# Shaping a nanobody against a bacterial virulence factor domain

The target was a bacterial virulence factor domain-containing protein.

Target sequence: MAVYQVLYWRDIPAQVRVFGGSSGGRRPLSRPMPDWFQQEIDRVAMRDGLTGTDAYLDEWQWSGKQEWPGEEEEVEAVAEAVLKQLEDGYDRG

Starting nanobody sequence: QVQLVESGGGLVQAGGSLRLSCAASGFTSSGYNMAWFRRAPGKEREFVAAIRYRDGITYYTDSVKGRFTISRDHAKNTVSLQMNSLRPEDTAVYYCARGDFAGPISREDVFEYWGQGTRVTVSA

A model of the two together, with the target as the first chain:
């Protein structure tokens, strides 16, 4: 069963990393969200005066580890599924 | 194989300068982030500087702002750290790191690839 984490800046997802069962001793597979998520992070950071500051850097956080509930175990396929789920669920307010 | 190799470390007197380089091989992505971290004797590894390779946006820890400059060379697939006005507290092993993710970031646990480190000693 694949385990993944999401890297957030505030509440904006930016990256997913997926751990395969047998790849625990090697690096996890990482994939960025579509570019417009980083563009939104950049826009919010500029709006709030955080660009180039320690406060901007302090906003990055990994989620807790989560198990992917589907039957797919290939780390690349799981990463794509998680990315799609996050994008589909993101409220572009 | 993905590989990062640091160079340029050495012994220098306080007030002096050094330039570290990090050569990357085995990577094919152009959207990655590069960073320098350092570990001083008896301390945890800490963030020094980061650059988002795509657009060159940079961030620095407060203690090095104005003294250190991170830069990239697309043609050579290298990242450099120019260190000026060095102080004894800059003494550390400096590590180059790379991650294939969005933003510049100071958290070491997001970086997947690490070099072996290059030693910098700043004498009084």
């Amino acid at each position: 069963m694949a385990v993944y984490q999401v890297l957030y800046w505030r509440d904006i997802p930016a990256q997913v990393r997926v751990f395969g069962g047998s790849s625990g001793g090697r690096r996890p597979l990482s994939r960025p969200m579509p570019d417009w998520f980083q563009q939104e992070i950049d826009r919010v950071a500029m709006r709030d005066g955080l660009t180039g500051t320690d406060a901007y850097l302090d906003e990055w956080q990994w989620s807790g580890k989560q198990e992917w509930p589907g039957e797919e175990e290939e780390v690349e396929a799981v990463a794509e599924a998680v990315l799609k789920q996050l994008e589909d669920g993101y409220d572009r307010g | 194989q993905v590989q990062l190799v640091e160079s340029g470390g050495g012994l220098v007197q306080a007030g002096g300068s050094l330039r570290l380089s990090c050569a990357a091989s085995g990577f094919t992505s152009s959207g990655y982030n590069m960073a320098w971290f350092r570990r001083a004797p008896g301390k945890e590894r800490e963030f020094v500087a980061a650059i988002r390779y795509r657009d060159g946006i940079t961030y620095y820890t407060d203690s090095v702002k104005g003294r250190f400059t991170i830069s990239r060379d697309h043609a050579k697939n290298t990242v450099s750290l120019q260190m000026n006005s060095l102080r004894p507290e800059d003494t550390a092993v400096y590590y180059c790191a790379r991650g294939d993710f969005a933003g510049p970031i100071s958290r070491e646990d997001v970086f997947e690839y690490w070099g072996q480190g290059t030693r910098v000693t700043v004498s009084a």

None of these binders was made or tested; every structure and binding effect is a computed prediction.

## The CDR2 and CDR3 loops

The first design put isoleucine in place of Tyr59 in the nanobody's CDR2 and tyrosine in place of Val110 in its CDR3 (numbering is sequential along each chain). The starting nanobody was the template, meaning the best design so far, and it had no reliable pose from which to read contacts. The pair weakened predicted binding and also gave no pose to explain why.

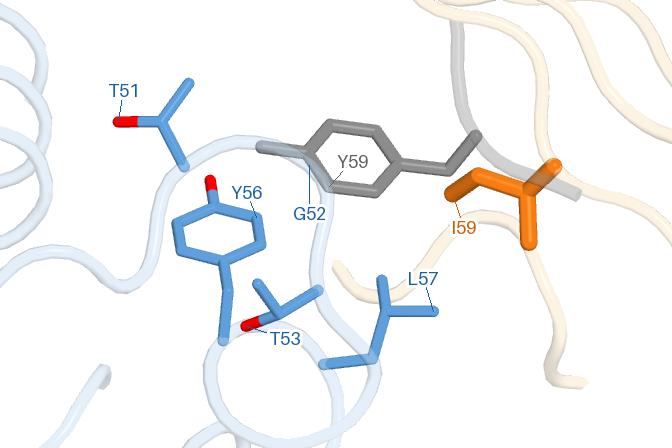
Isoleucine (orange) in place of Tyr59 (gray), with target Gly52, Tyr56 and Leu57 (blue). These views use one predicted model apiece and draw its polar contacts as dashes; the text goes by what most predictions agree on, which may be fewer bonds.

Next came leucine in place of Phe101, glycine in place of Pro104 and tyrosine in place of Ile105, all in CDR3 and with unknown contacts. When these were introduced, the predicted complex was little different. Its pose remained uncertain, and the template stayed.

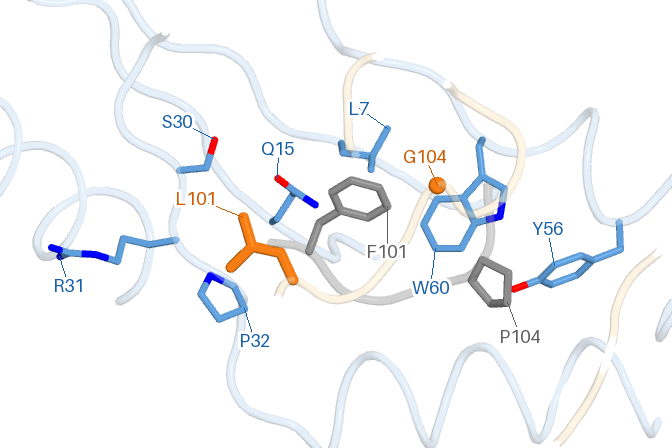
Leucine in place of Phe101 and glycine in place of Pro104, with target Gln15, Pro32 and Trp60.

Still without contacts to consult, the third design had serine in place of Arg54, serine in place of Ala102 and threonine in place of Val110. The consequence was weaker predicted binding, with no dependable structure to suggest a cause.

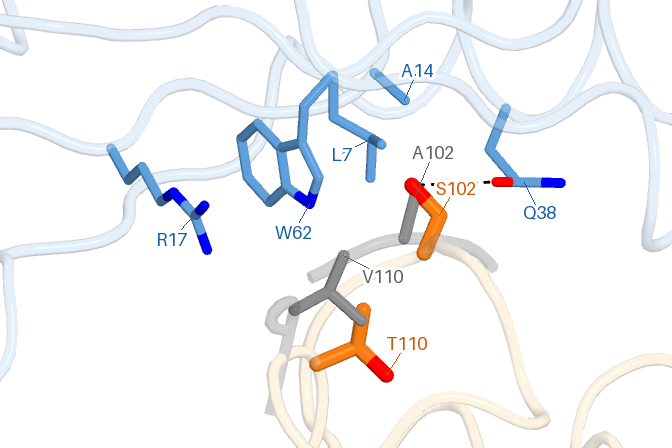
Serine in place of Ala102 and threonine in place of Val110, with target Leu7, Gln38 and Trp62.

Leucine in place of Arg107 and aspartate in place of Glu112 changed two charged CDR3 residues whose partners were unknown. I'd call the pair a predicted winner, and it became the template. A credible pose emerged, with Leu107 against target Trp60 and Asp112 grazing target Arg27 and Ser30. Leucine plausibly suited the broad, nonpolar face of tryptophan, although neither substitution was tried alone.

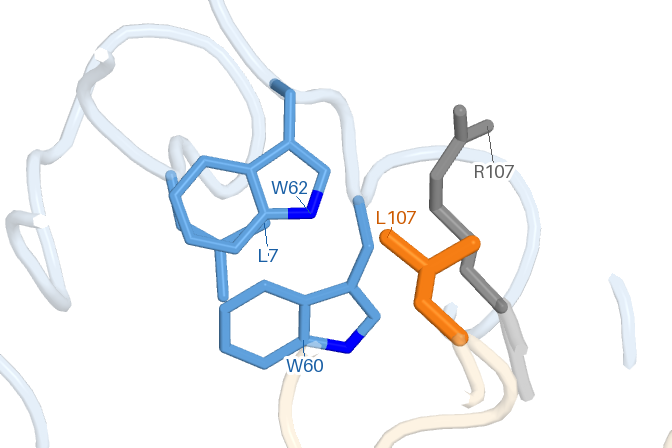
Leucine in place of Arg107, with target Leu7, Trp60 and Trp62.

## Around the target's Tyr56 and Gln38

Isoleucine in place of Tyr59 then returned, alongside phenylalanine in place of Val110. In the template, Tyr59 hydrogen-bonded to the backbone of target Gly52 and lay against target Gly52, Tyr56 and Leu57, while Val110 touched target Leu7 and Trp62. The substitutions greatly weakened predicted binding, and the pose became uncertain. Losing tyrosine's ring and hydroxyl, crowding position 110, or both could have been responsible.

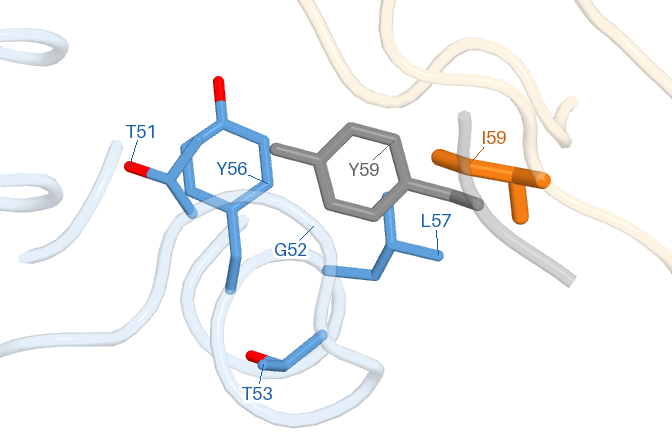
Isoleucine in place of Tyr59, with target Gly52, Tyr56 and Leu57.

The next design combined serine in place of Ile57, leucine in place of Tyr59, glutamine in place of Phe101 and asparagine in place of Asp112. Besides the Tyr59 and Asp112 contacts already described, Ile57 touched target Thr51 and Phe101 touched target Gln15. With these substitutions, the modelled complex was far weaker and had no settled pose. Three of them removed aromatic or nonpolar surface, which may have cost packing.

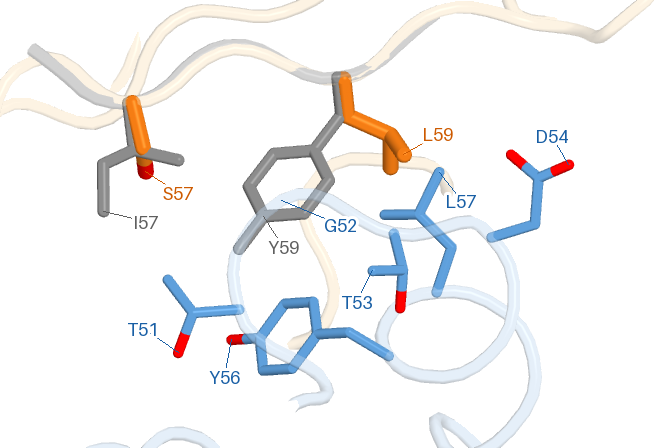
Leucine in place of Tyr59 and serine in place of Ile57, overlaid on the template's pose, with target Thr51, Tyr56 and Leu57.

Another design carried aspartate in place of Arg54, glutamate in place of Gly103, leucine in place of Ile105 and serine in place of the lightly engaged Asp112. Arg54 had formed a salt bridge with target Asp42, the Gly103 backbone had hydrogen-bonded to target Gln38, and Ile105 had rested on target Trp60. The predicted consequence was much weaker binding. No reliable pose remained, but repulsion between the new aspartate and target Asp42 was one plausible cause.

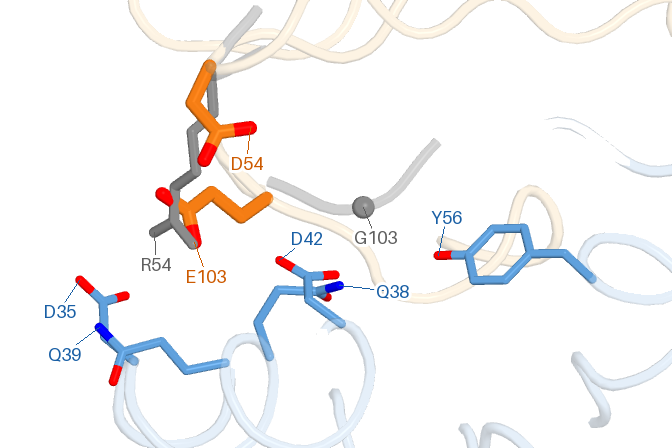
Glutamate in place of Gly103 and aspartate in place of Arg54, overlaid on the template's pose, with target Gln38 and Asp42.

Serine in place of Tyr59, isoleucine in place of Val110 and glycine in place of Asp112 revisited the contacts around target Tyr56, Trp62 and Arg27, respectively. I'd call this set a heavy loser for predicted binding. The nanobody could no longer be placed reliably. Serine kept a hydroxyl but was probably too short to stand in for tyrosine, though its companions may have shared the blame.

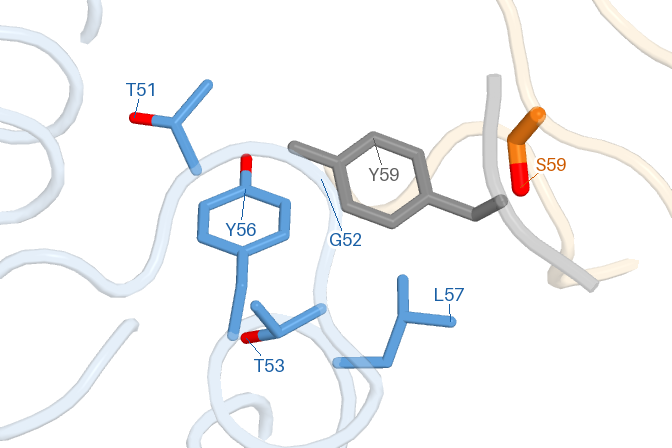
Serine in place of Tyr59, with target Gly52, Tyr56 and Leu57.

## CDR3 along the target's Trp60 and Trp62

Asparagine in place of Tyr32, in CDR1, was paired with glycine in place of Pro104. Tyr32 had no consistent contact, whereas Pro104 leaned on target Tyr56 and made a backbone hydrogen bond to target Trp60. The pair strengthened predicted binding and was carried forward.

Asn32 found no steady partner, and Gly104 only brushed target Leu7 and Trp60. Elsewhere, the binder's Arg52 gained a hydrogen bond to target Tyr56, its Arg54 settled against target Gln38, and its Ile105 left target Trp60. Exchanging rigid proline for flexible glycine may have let the loops reseat, though Asn32 could have acted indirectly.

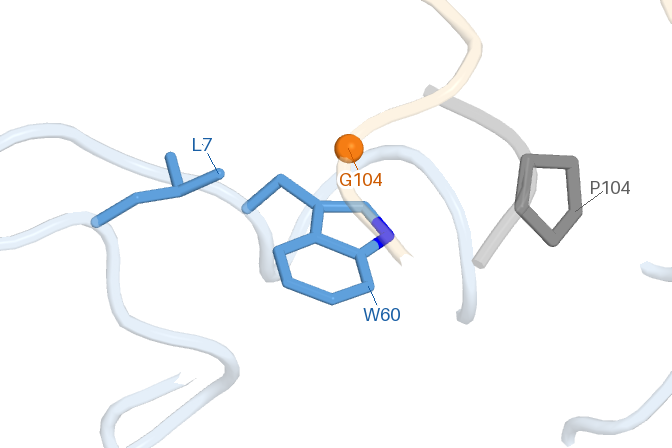
Glycine in place of Pro104, with the old binder overlaid on the new pose beside target Leu7 and Trp60.

The following design had tyrosine in place of Phe101, valine in place of Gly103, leucine in place of Gly104 and valine in place of Asp109. Phe101 had touched target Gln15 and Pro32, and the glycines had lain by target Gln38 and Trp60. Asp109 had made a salt bridge with target Arg17 and a hydrogen bond to target Trp62. Once these went in, the predicted complex was far weaker, with no trustworthy pose. Valine could not reproduce aspartate's polar bonds, and bulk at the glycines may have distorted the loop.

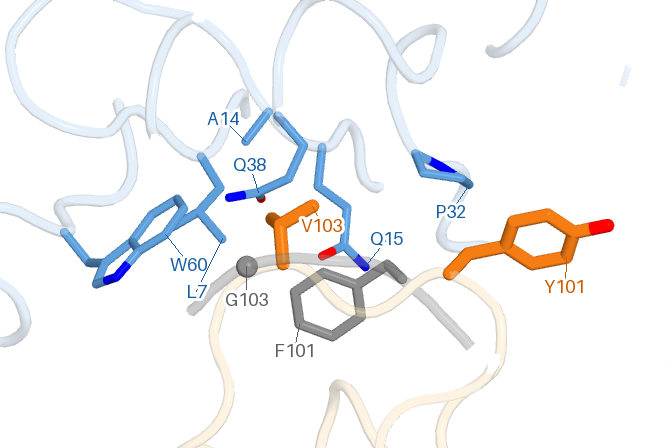
Tyrosine in place of Phe101 and valine in place of Gly103, with target Gln15, Pro32 and Gln38.

Tyrosine in place of Ile105 and threonine in place of Val110 altered residues that touched target Leu57 and Trp62, respectively. The computed consequence was weakened binding. Both contacts survived, while Tyr105 added target Tyr56 and Thr110 added target Leu7, so the contacts did not explain the loss.

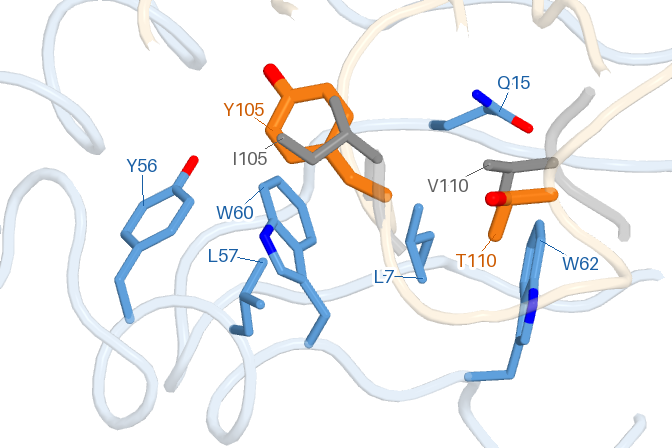
Threonine in place of Val110 and tyrosine in place of Ile105, with target Leu7, Tyr56, Leu57 and Trp62.

Then came leucine in place of Ala102, glycine in place of Ser106, serine in place of Glu108 and tyrosine in place of Phe111. Ala102 had met target Gln38, Ser106 had met target Leu57, Phe111 had grazed target Arg27, and Glu108 had no regular partner. I'd call the combination a predicted winner, and it became the template.

Leu102 stayed on target Gln38, Gly106 skimmed target Leu57, and Ser108 and Tyr111 made no lasting contact. The binder's Ile57 gained contact with target Thr51, but its Arg52 and Arg54 lost their interactions, including the salt bridge. Leucine may have covered target Gln38 better than alanine, but the contacts gave no clear explanation.

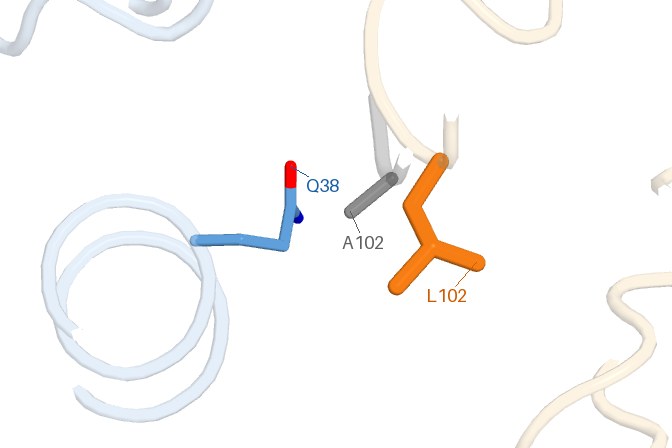
Leucine in place of Ala102, with target Gln38.

On this template, tyrosine in place of Ile105 and threonine in place of Val110 were tried again, now with tryptophan in place of Tyr53. Ile105 only brushed target Tyr56, Leu57 and Trp60, Val110 touched target Trp62, and Tyr53 had no stable contact. The three strengthened predicted binding and were kept.

Tyr105 lay against target Gln38, Tyr56 and Trp60 and hydrogen-bonded to that glutamine. Thr110 added target Leu7, while Trp53 remained unengaged. The Phe101 backbone bonded to target Gln15, and the binder's framework residues Asp62 and Lys65 reached target Asp54 and Gly52, as its Ile57 and Tyr59 released target Thr51 and Gly52. Since the same pair had lost earlier, its value apparently depended on the remodelled CDR3, on Trp53, or on both.

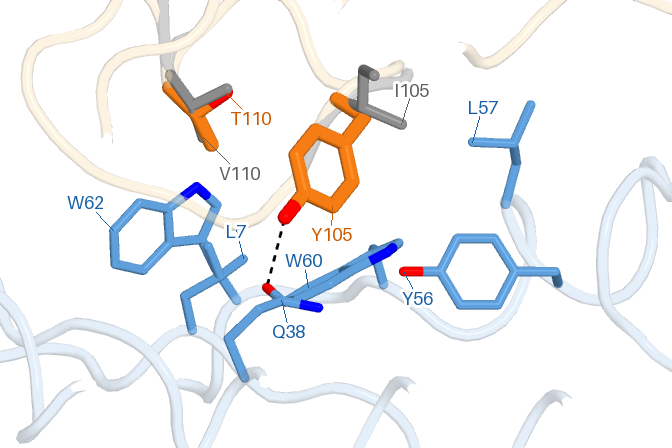
Tyrosine in place of Ile105 and threonine in place of Val110, with target Leu7, Gln38, Trp60 and Trp62.

The next design put glutamate in place of Gly103, tryptophan in place of Tyr105 and leucine in place of Gly106. Tyr105 held the contacts just described, Gly103 lightly touched target Leu7, Gln15, Gln38 and Trp60, and Gly106 skimmed target Leu57. When these were introduced, the modelled complex was much weaker and lost its defined pose. All three added bulk, so crowding was a reasonable suspect.

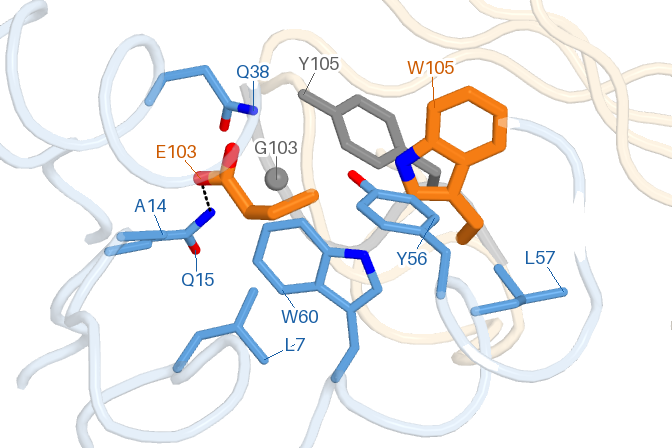
Glutamate in place of Gly103 and tryptophan in place of Tyr105, with target Gln15, Gln38, Tyr56 and Trp60.

Isoleucine in place of Tyr105 and arginine in place of Leu107 restored the starting residues at two positions resting on target Trp60. The consequence was a large loss of predicted binding. Ile105 made only glancing contacts and no bond to target Gln38. Arg107 still lay on target Trp60 and even bonded to its backbone, but the binder lost its backbone bonds to target Gln15 and its salt bridge with target Arg17. Together, Tyr105 and Leu107 seemed to have held the rest of CDR3 in position.

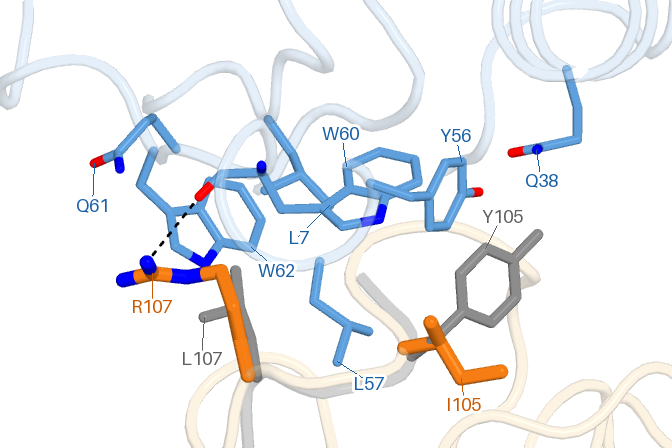
Arginine in place of Leu107 and isoleucine in place of Tyr105, with target Gln38, Tyr56 and Trp60.

## CDR3 beside the target's Gln15

Proline in place of Phe101 came with phenylalanine in place of Tyr105 and glutamate in place of Asp112. Phe101 had covered target Gln15, Ser30 and Pro32, Tyr105 had bonded to target Gln38, and Asp112 by now formed a salt bridge with target Arg27. I'd call this design a predicted loser by a wide margin.

Pro101 lost the backbone bond to target Gln15 and the contact with target Ser30. Phe105 kept only target Tyr56, and Glu112 traded the salt bridge for a backbone hydrogen bond. Proline lacks a backbone NH and phenylalanine a hydroxyl, so missing hydrogen-bond donors probably contributed.

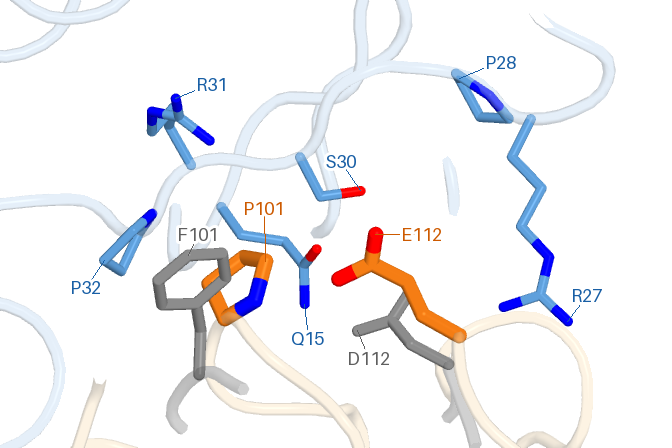
Proline in place of Phe101 and glutamate in place of Asp112, with target Gln15, Arg27 and Pro32.

Another design had glutamine in place of Gly99, alanine in place of Leu102 and valine in place of Thr110. Gly99 had no steady partner, Leu102 touched target Gln38 and bonded through its backbone to target Gln15, and Thr110 touched target Leu7 and Trp62. The substitutions weakened predicted binding.

Gln99 stayed unengaged, Ala102 kept target Gln38, and Val110 kept only target Trp62. The backbone bonds to target Gln15 and the contacts of the binder's Asp62 and Lys65 vanished, while CDR2 regained target Thr51 and Gly52. The nanobody appeared to have slipped back toward its earlier seating.

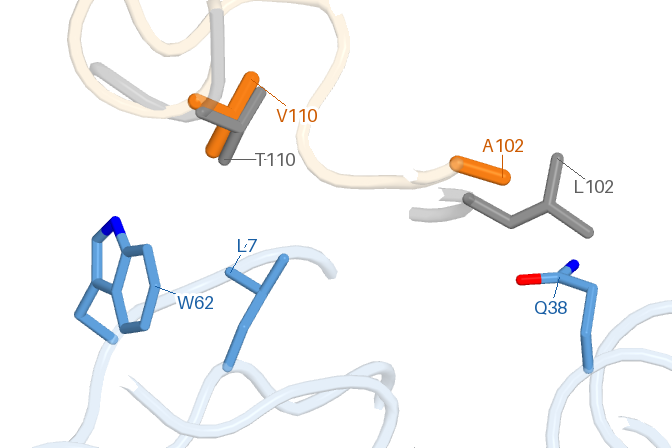
Alanine in place of Leu102 and valine in place of Thr110, with target Leu7, Gln38 and Trp62.

Threonine in place of Gly31, serine in place of Gly99, glutamate in place of Asp100 and leucine in place of Phe101 followed. Of the old residues, only Phe101 consistently touched the target. With these introduced, the predicted complex was weaker. Leu101 covered target Gln15, Ser30, Arg31 and Pro32 but lacked the backbone bond, Tyr105 lost its bond to target Gln38, and Thr110 left target Leu7. A shift of the loop may have outweighed the wider packing.

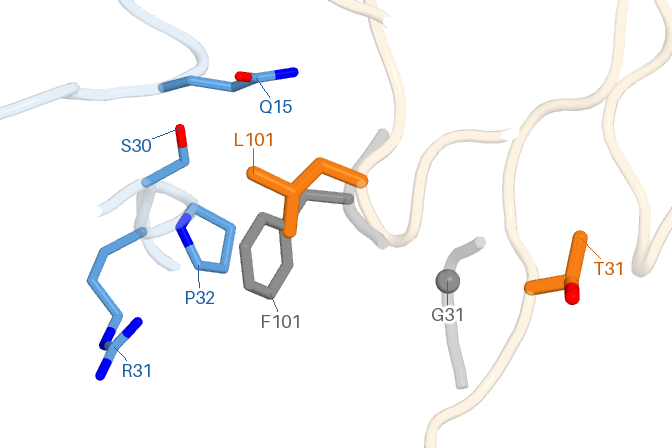
Leucine in place of Phe101 and threonine in place of Gly31, with target Gln15, Ser30, Arg31 and Pro32.

Histidine in place of Leu102 and tryptophan in place of Gly103 changed neighbours that both lay by target Gln15 and Gln38. The computed consequence was greatly weakened binding. His102 hydrogen-bonded to target Gln15, and Trp103 spread over target Ala14, Pro32, Gln38 and Trp60, bonding to the last two. However, the binder lost its Phe101 backbone bond and its Asp62 and Lys65 contacts, suggesting that making room for the rings displaced it.

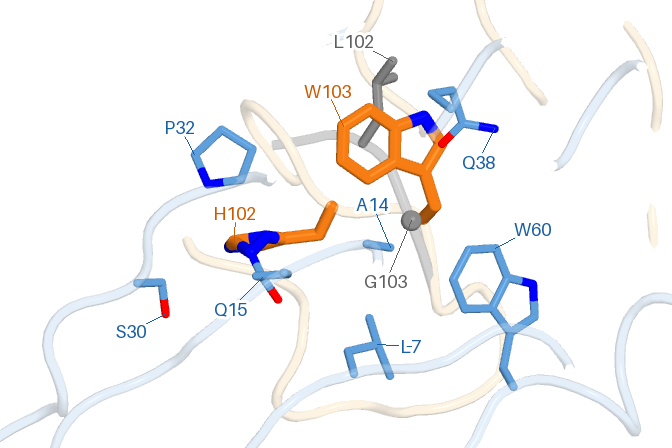
Tryptophan in place of Gly103 and histidine in place of Leu102, with target Gln15, Pro32, Gln38 and Trp60.

## The whole interface

The best design was the template that introduced Trp53, Tyr105 and Thr110. It also carried Asn32, Leu102, Gly104, Gly106, Leu107, Ser108, Tyr111 and Asp112 from earlier templates. Its predicted binding was far better than the starting nanobody's, and its interface was modelled with moderate confidence.

Final sequence: QVQLVESGGGLVQAGGSLRLSCAASGFTSSGNNMAWFRRAPGKEREFVAAIRWRDGITYYTDSVKGRFTISRDHAKNTVSLQMNSLRPEDTAVYYCARGDFLGGYGLSDTYDYWGQGTRVTVSA

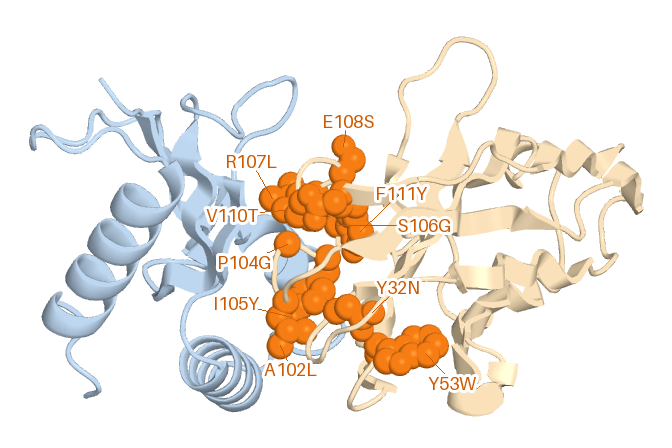
The whole final complex, with the target pale blue, the binder pale orange and side chains that differ from the start as orange spheres.

The predictions favored an interface carried mainly by CDR3. They preferred phenylalanine at binder position 101, over target Ser30 and Pro32, and leucine at 102, with both backbones bonded to target Gln15. In the final loop, tyrosine at 105 offered a ring to target Tyr56 and Trp60 and a hydroxyl to target Gln38. Nonpolar Leu107 covered target Trp60, compact Thr110 met target Leu7 and Trp62, and acidic Asp109 and Asp112 paired with target Arg17 and Arg27.

Outside CDR3, the favored model placed the binder's aromatic Tyr59 on target Tyr56 and Leu57, and its Phe47 on that same leucine. Its basic Arg52 paired with target Asp42, and its Lys65 bonded to the backbone of target Gly52. Its Asp62 met target Asp54 despite their like charges.

The predictions went against designs that replaced Tyr59, enlarged Gly103, put proline at 101 or removed the charge at 109 or 112. Because substitutions always came in groups, these preferences remained inferences. Overall, the predictions favored side chains that kept CDR3 seated with its hydrogen bonds intact over those that merely touched more of the target.